Engineer: The target is a DUF4440 domain-containing protein: MNADEKAVADVLNQYEAALNASSTRAVMLLYADDGVFMPQHFQSSVGAEAIRSAYDIVFDAIQLTVKFAVQEIRQLSPDWVVARTNSAGSVKIHATGESKAEANQELFLFQKVAGTWKIARYAFSTTNPAAV

The starting nanobody, numbered sequentially, is: DVQLQASGGGSVQAGGSLRLSCVASQNIQFTEYLGWYRQVPGSQRERVALIPIFVEFYAGSVEGRFTISRDNAKNSIYLQMNNLKPEDSAVYYCRAKRKLDYWGQGTQVTVSS

Computed backbone of the complex, before any changes:
Amino acid sequence: MNADEKAVADVLNQYEAALNASSTRAVMLLYADDGVFMPQHFQSSVGAEAIRSAYDIVFDAIQLTVKFAVQEIRQLSPDWVVARTNSAGSVKIHATGESKAEANQELFLFQKVAGTWKIARYAFSTTNPAAV
Amino acid sequence: DVQLQASGGGSVQAGGSLRLSCVASQNIQFTEYLGWYRQVPGSQRERVALIPIFVEFYAGSVEGRFTISRDNAKNSIYLQMNNLKPEDSAVYYCRAKRKLDYWGQGTQVTVSS
């Protein structure tokens, strides 16, 4: 990996830590101001205010305990890097106290903004088996 | 102020199926406590199925028979109820809670033996 790809890997580590800490503030430091959050089954959250609101609600509803495994980091241009990850772990539902296994595959687009790599686009989809 | 309109109840023989719908007057996409509850007269309201973001929860008595789903574009959630049993007879209420707690008016499900 080149230096920019290594910097993006560090942002992915910080994102994992932010999720596991249920920290909207930490997540928002990693997103570009015009970023887009694209969770499976939901319409996109576009821009900082919508993203902040979405993560506040996510962390109020669930506690994540997840590990990201980087599958690919590829620099596309001086200011753009794509990353592909798998994640696995558990989700605790606050309303019931029950936990479930969770697994996803993720696509990230990173943009270099004022010398710092930021999440420009993030999408995920489940790798859990379909319900019977 | 969010208004929830439940529908789709009715009478069915044991082994049958029903599909409940709940339409919200506002966007319910990111709702902490979103799902279905039921109440038999003289009993407390019980959780049936929740879909509080990216995960689903089912009461043990309905797991494998009921499926909760959502259509965020239509501000709606659904409960597909298969292989219905007489003990599933109840008034079914949808719920959406964020800061405030909103309940639908209920829809009656009656399952005859």

Analyst: Every structure and binding outcome here is computed, not measured.

Engineer: Does p.Gln29Lys with p.Phe54Gln help or hurt?

Analyst: It hurts badly, by prediction. In the starting binder, CDR1's Gln29 hydrogen-bonds to the backbone of target Gln43, and CDR2's Phe54 rests against target Pro39, Phe42, Val58 and Phe124. The variant has no reliable placement. Polar glutamine probably suits that oily patch poorly, though either edit could be responsible.

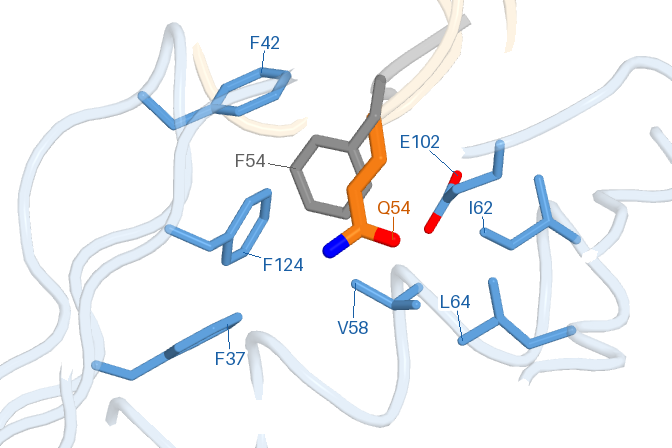
The p.Phe54Gln edit near target Phe42, Val58 and Phe124, with the old side chain gray, the new one orange and target residues blue. In every panel, a dashed line is a polar contact in that particular model; the text goes by what most predictions agree on, which may be fewer bonds.

Engineer: Is binding enhanced by p.Phe30Trp with p.Glu32Asn, both in CDR1?

Analyst: Yes, predicted binding is enhanced, and this becomes the baseline. The larger Trp30 keeps the contacts with target Phe42, Ala54, Ile57 and Val58 and adds Pro39. Asn32 replaces a likely charge repulsion from target Asp60 with a hydrogen bond. Both may contribute.

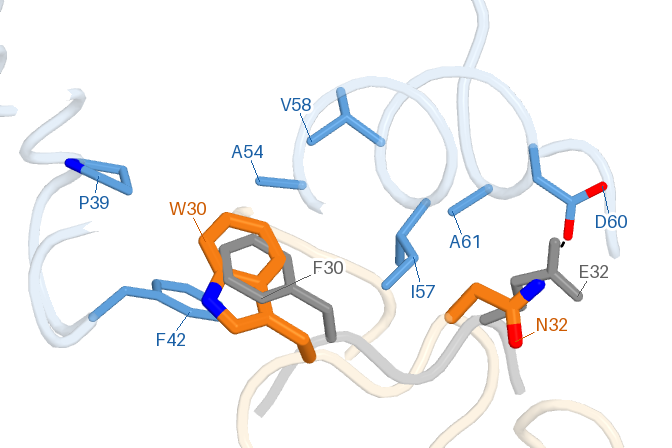
The p.Phe30Trp and p.Glu32Asn edits beside target Pro39, Phe42 and Asp60.

Engineer: Does p.Phe54Ile with p.Glu56Ser make it a weaker binder?

Analyst: Yes, much weaker in the model, which finds no dependable binding position. Isoleucine is hydrophobic but may not fill the space of Phe54's ring. CDR2's Glu56 bonds to target Lys100 through its backbone, which serine could also do.

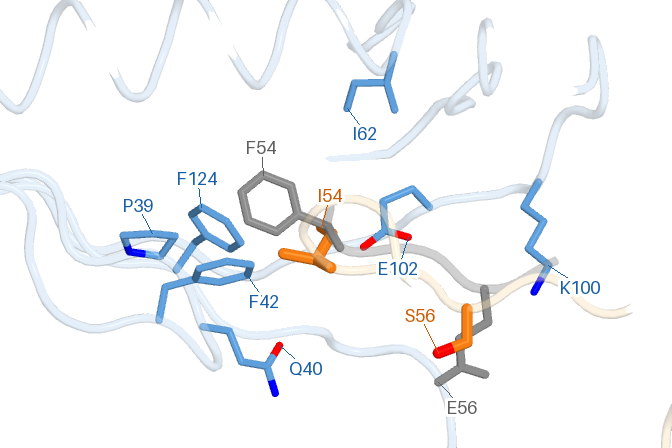
The p.Phe54Ile and p.Glu56Ser edits near target Phe42, Lys100 and Phe124.

Engineer: Gain, loss or no change from p.Pro52Lys with p.Phe57Ile in CDR2?

Analyst: A large predicted loss. In the baseline, Pro52 touches target Ile93, and Phe57 lies against target Thr96 and Glu98. A long, charged lysine may fit badly beside Ile93, but the variant's placement is too uncertain to tell.

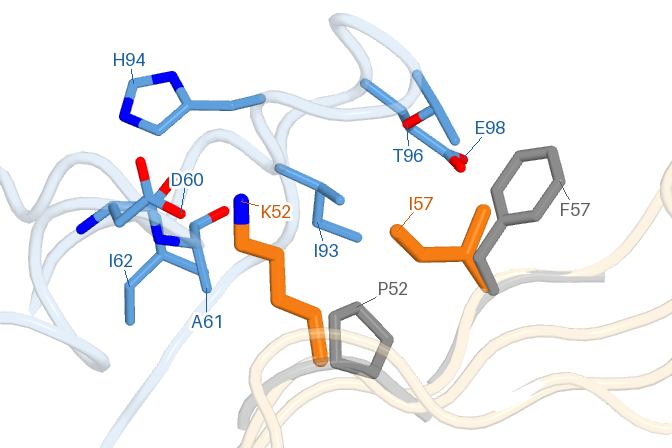
The p.Pro52Lys and p.Phe57Ile edits near target Ile93, Thr96 and Glu98, with the variant overlaid on the earlier pose.

Engineer: Tell me whether p.Phe54Leu with p.Val55Ala leaves binding better or worse than the baseline.

Analyst: Far worse, as modelled, and without a trustworthy pose. Phe54 loses its ring, and its neighbor Val55 loses carbons that touch target Val91 and Ile93. Shrinking both plausibly leaves the hydrophobic surface underfilled.

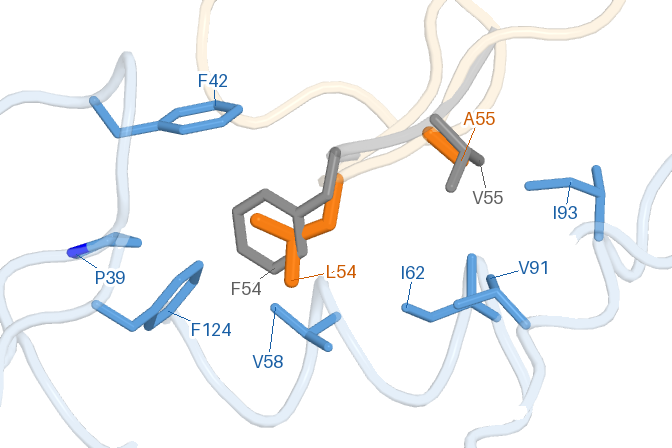
The p.Phe54Leu and p.Val55Ala edits near target Phe42, Val91 and Ile93.

Engineer: If p.Pro52Ala and p.Phe54Trp were made, would binding suffer?

Analyst: No, predicted binding would improve greatly, so both carry forward. Ala52 still touches target Ile93, and Trp54 covers the same patch as phenylalanine. Binder Trp30 now reaches target Phe37, and binder Tyr33 bonds to the backbone of target Ala61. A broader ring and a more flexible loop may together seat the binder better.

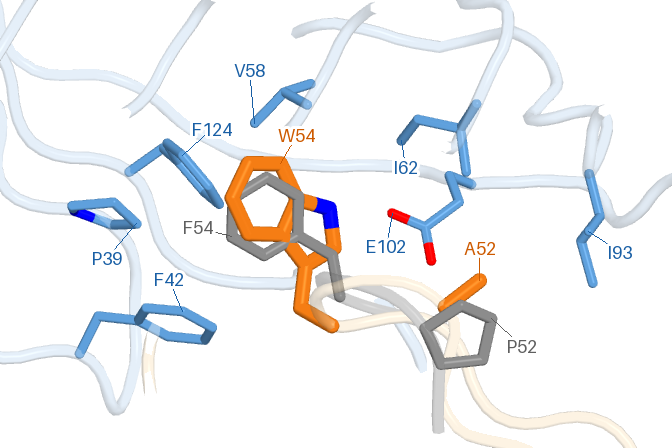
The p.Pro52Ala and p.Phe54Trp edits beside target Phe42, Ile93 and Phe124.

Engineer: Does p.Thr31Tyr with p.Val55Ile help or hurt?

Analyst: It hurts predicted binding. CDR1's Thr31 only grazes target Ile57, and tyrosine finds no lasting partner. Ile55 touches target Val91 and Lys100 just as valine does, while binder Trp30 loses target Phe37. The added bulk seems to bring no extra packing.

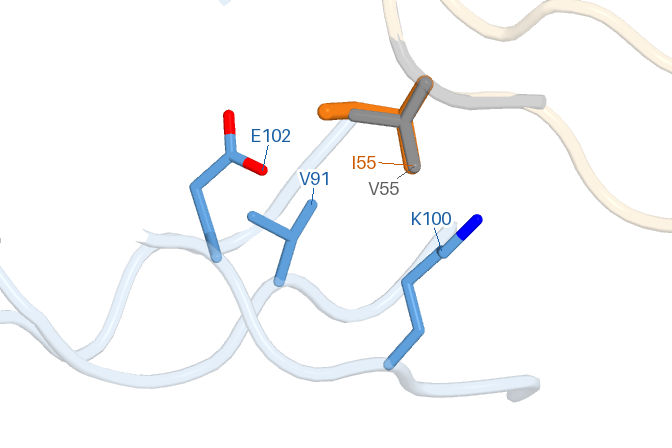
The p.Val55Ile edit beside target Val91 and Lys100.

Engineer: Is binding enhanced by p.Gln29Pro with p.Leu50Asn?

Analyst: No, it is sharply diminished in the prediction. CDR2's Leu50 only brushes target Ile93, and Asn50 gains a hydrogen bond to target Glu98. But Pro29 gives up target Phe42 and Gln43, and binder Trp30 loses target Phe37 and Val58. Rigid proline may distort CDR1.

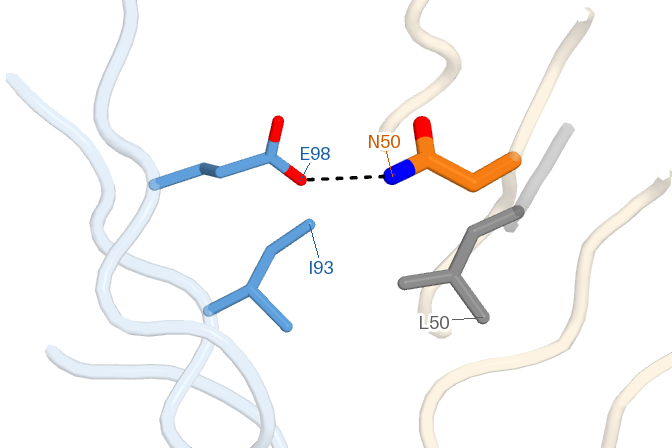
The p.Leu50Asn edit beside target Ile93 and Glu98.

Engineer: Does p.Tyr33Leu with p.Leu50Asn make it a weaker binder?

Analyst: Yes, it is expected to be weaker. CDR1's Tyr33 packs against the target and hydrogen-bonds to its backbone at Ala61 and Ala95. Leucine, lacking both ring and hydroxyl, merely skims Ala95. This time Asn50 holds no stable contact.

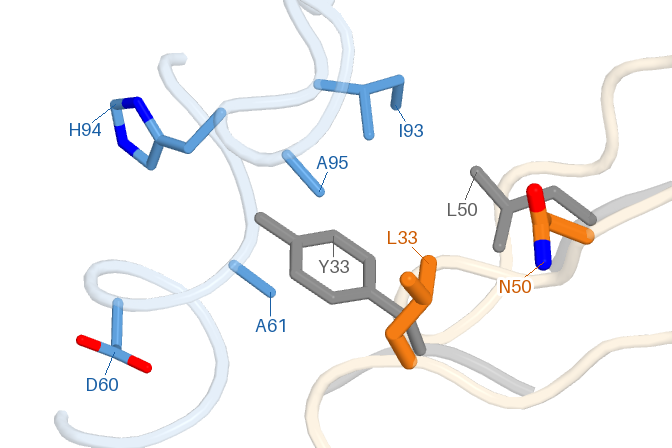
The p.Tyr33Leu and p.Leu50Asn edits near target Ala61, Ile93 and Ala95.

Engineer: Gain, loss or no change from p.Gln29Ala with p.Val55Ile?

Analyst: A computed loss. The short Ala29 keeps target Phe42 but loses the packing and hydrogen bond with Gln43. Ile55 again adds no partner, and binder Trp30 slips off target Phe37.

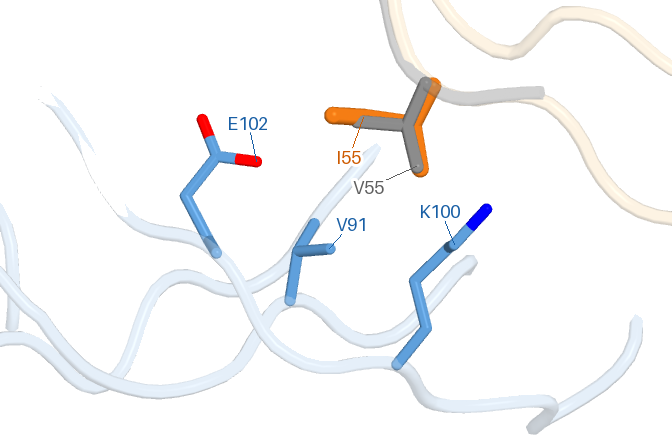
The p.Val55Ile edit near target Val91, Lys100 and Glu102.

Engineer: Tell me whether p.Glu56Thr with p.Phe57Asp leaves binding better or worse.

Analyst: Better, by prediction, making this the baseline. Thr56 loses the backbone bond to target Lys100, but Asp57 forms a salt bridge with that lysine, which phenylalanine only leans on. The bridge may outweigh Asp57's nearness to negative target Glu98 and the loss of framework Arg47's salt bridge to that glutamate.

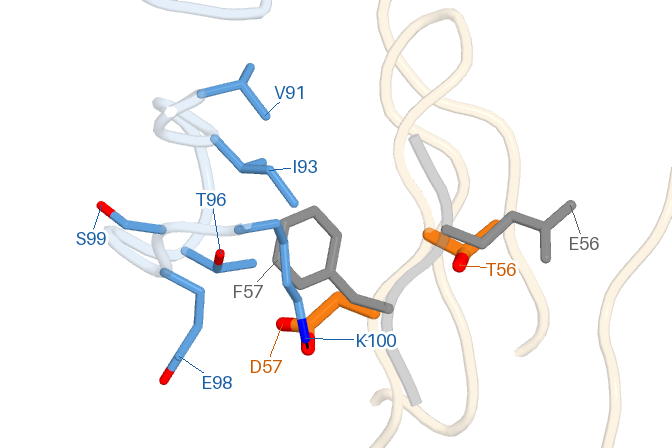
The p.Glu56Thr and p.Phe57Asp edits beside target Ile93, Glu98 and Lys100.

Engineer: If p.Gln29Trp and p.Asp57Lys were made, would binding suffer?

Analyst: Yes, predicted binding would suffer heavily. Trp29 still touches target Phe42 and Gln43, but without the hydrogen bond. Lys57 keeps aspartate's packing partners yet cannot form a salt bridge with target Lys100. Both polar links probably matter.

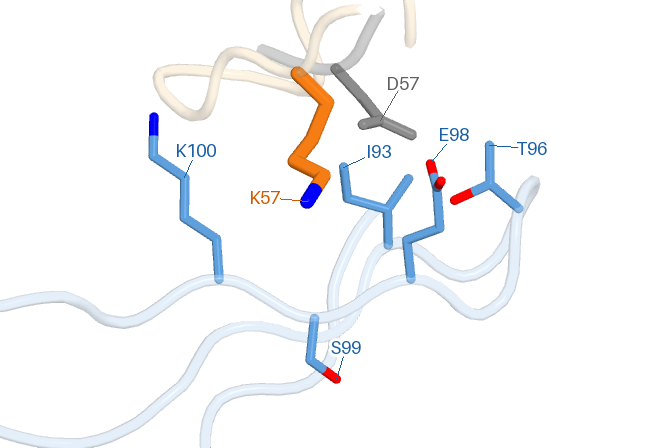
The p.Asp57Lys edit beside target Glu98 and Lys100.

Engineer: Does p.Tyr33Arg with p.Asp57Leu help or hurt?

Analyst: It hurts, according to the model. Arg33 touches target Ala95 but makes neither of tyrosine's bonds to the target backbone. Leu57 adds contact with target Thr96 and forfeits the Lys100 salt bridge, apparently a poor exchange.

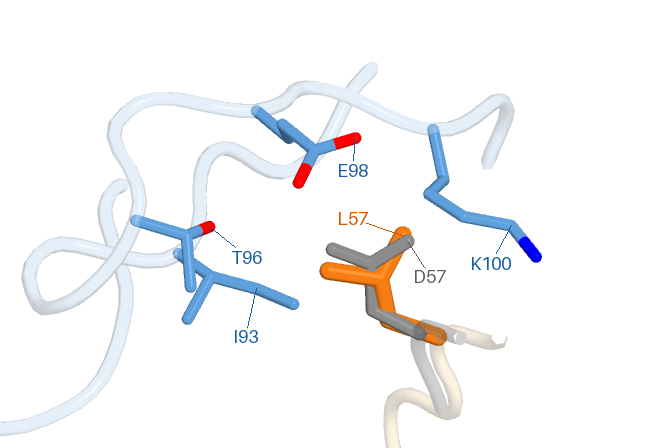
The p.Asp57Leu edit beside target Thr96, Glu98 and Lys100.

Engineer: Is binding enhanced by p.Thr31Ser with p.Tyr33Phe?

Analyst: No, modelled binding is greatly diminished. Ser31, like threonine, hardly meets the target. Phe33 loses target Ala61 and Ala95, only grazing Ile57. The binder also loses hydrogen bonds from Asn32 to target Asp60 and from Trp54 to target Glu102. Tyrosine's hydroxyl may anchor the pose, though the serine edit clouds that reading.

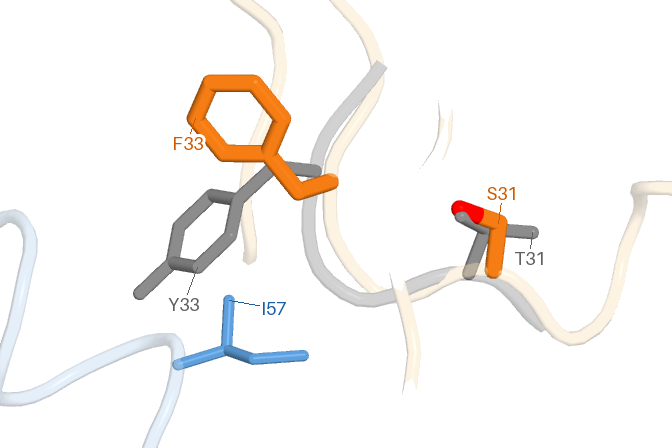
The p.Thr31Ser and p.Tyr33Phe edits near target Ile57, with the old binder overlaid on the new pose.

Engineer: Does p.Trp54Tyr with p.Val55Ile make it a weaker binder?

Analyst: Yes, weaker as predicted. Tyr54 keeps the hydrogen bond to target Glu102 but loses tryptophan's packing against Pro39, Phe42, Val58, Ile62 and Phe124. Ile55 also loses target Ile62. The polar bond alone seems insufficient.

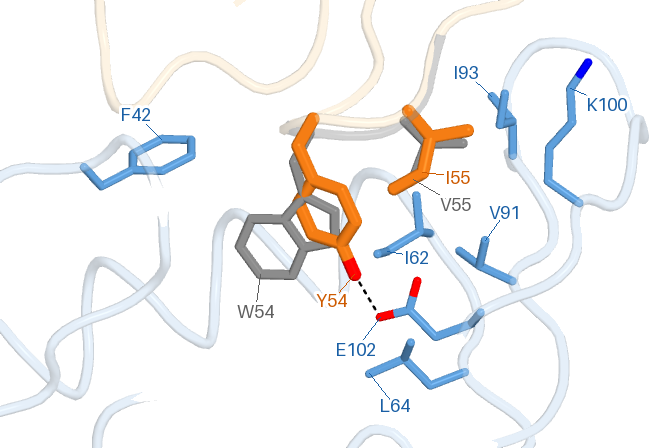
The p.Trp54Tyr and p.Val55Ile edits near target Phe42, Ile62 and Glu102.

Engineer: Gain, loss or no change from p.Gln29Tyr with p.Asn32Trp?

Analyst: A steep predicted loss. Tyr29 bonds to the target backbone at both Phe42 and Gln43, though it stops packing against Gln43. Trp32 rests on target Asp60 without asparagine's hydrogen bond. A bulky ring may suit that acid poorly, but the contacts don't fully explain so large a drop.

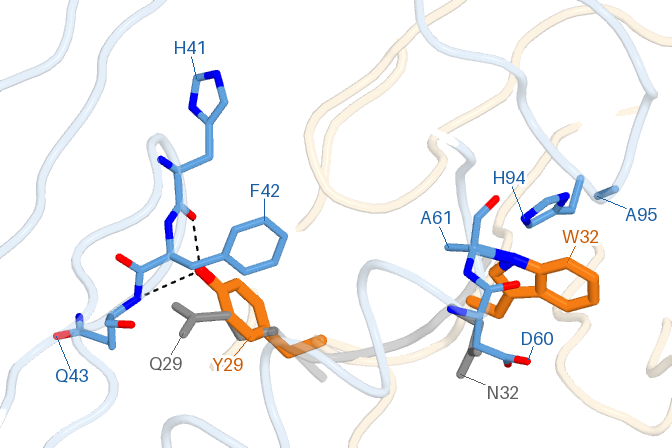
The p.Gln29Tyr and p.Asn32Trp edits beside target Phe42, Gln43 and Asp60.

Engineer: Tell me whether p.Gln29Glu with p.Tyr33Asp leaves binding better or worse.

Analyst: Far worse, as computed. Glu29 touches target Gln43 but lacks glutamine's amide donor and loses the hydrogen bond. The short, charged Asp33 keeps none of tyrosine's contacts. Framework Asn72 also loses its bond to the backbone of target His41, suggesting a wider shift.

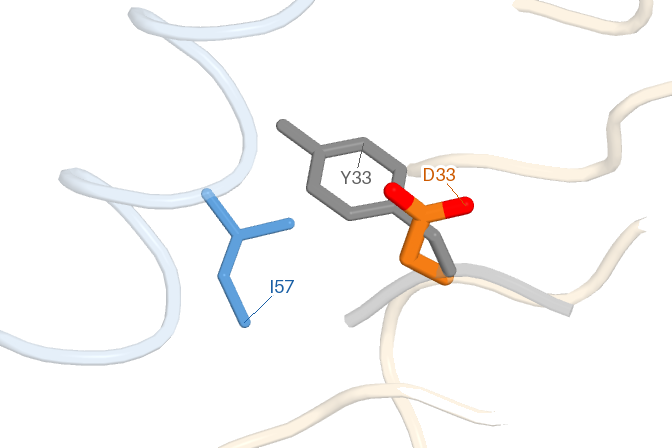
The p.Tyr33Asp edit near target Ile57, with the old binder overlaid on the new pose.

Engineer: Which design is best overall?

Analyst: The one carrying p.Phe30Trp, p.Glu32Asn, p.Pro52Ala, p.Phe54Trp, p.Glu56Thr and p.Phe57Asp. It is predicted to bind far better than the start, with a confidently modelled interface: DVQLQASGGGSVQAGGSLRLSCVASQNIQWTNYLGWYRQVPGSQRERVALIAIWVTDYAGSVEGRFTISRDNAKNSIYLQMNNLKPEDSAVYYCRAKRKLDYWGQGTQVTVSS

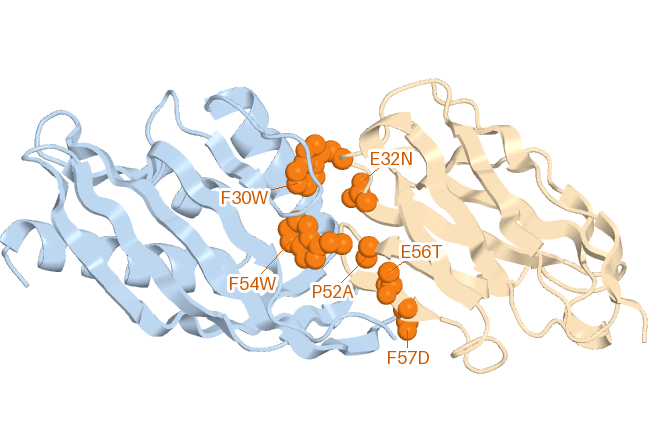
The final complex, with the target pale blue, the binder pale orange and side chains that differ from the start as orange spheres.

Engineer: What does this target want from a binder?

Analyst: The predictions favor tryptophans at binder positions 30 and 54, covering the hydrophobic patch around target Pro39, Phe42 and Val58. Compact, nonpolar Ala52, Ile53 and Val55 extend the binder's packing.

Around that core, they favor matched polar groups: Gln29 for the backbone of target Gln43, neutral Asn32 for target Asp60, Tyr33 for the target backbone at Ala61 and Ala95, and Asp57 for target Lys100.

Edits come in pairs, so individual credit remains an inference. Still, the predictions argue against replacing the binder's Gln29 or Tyr33, putting an acid or bulky ring at 32, lysine at 52, a nonaromatic residue at 54 or isoleucine at 55, and giving up the salt bridge at 57.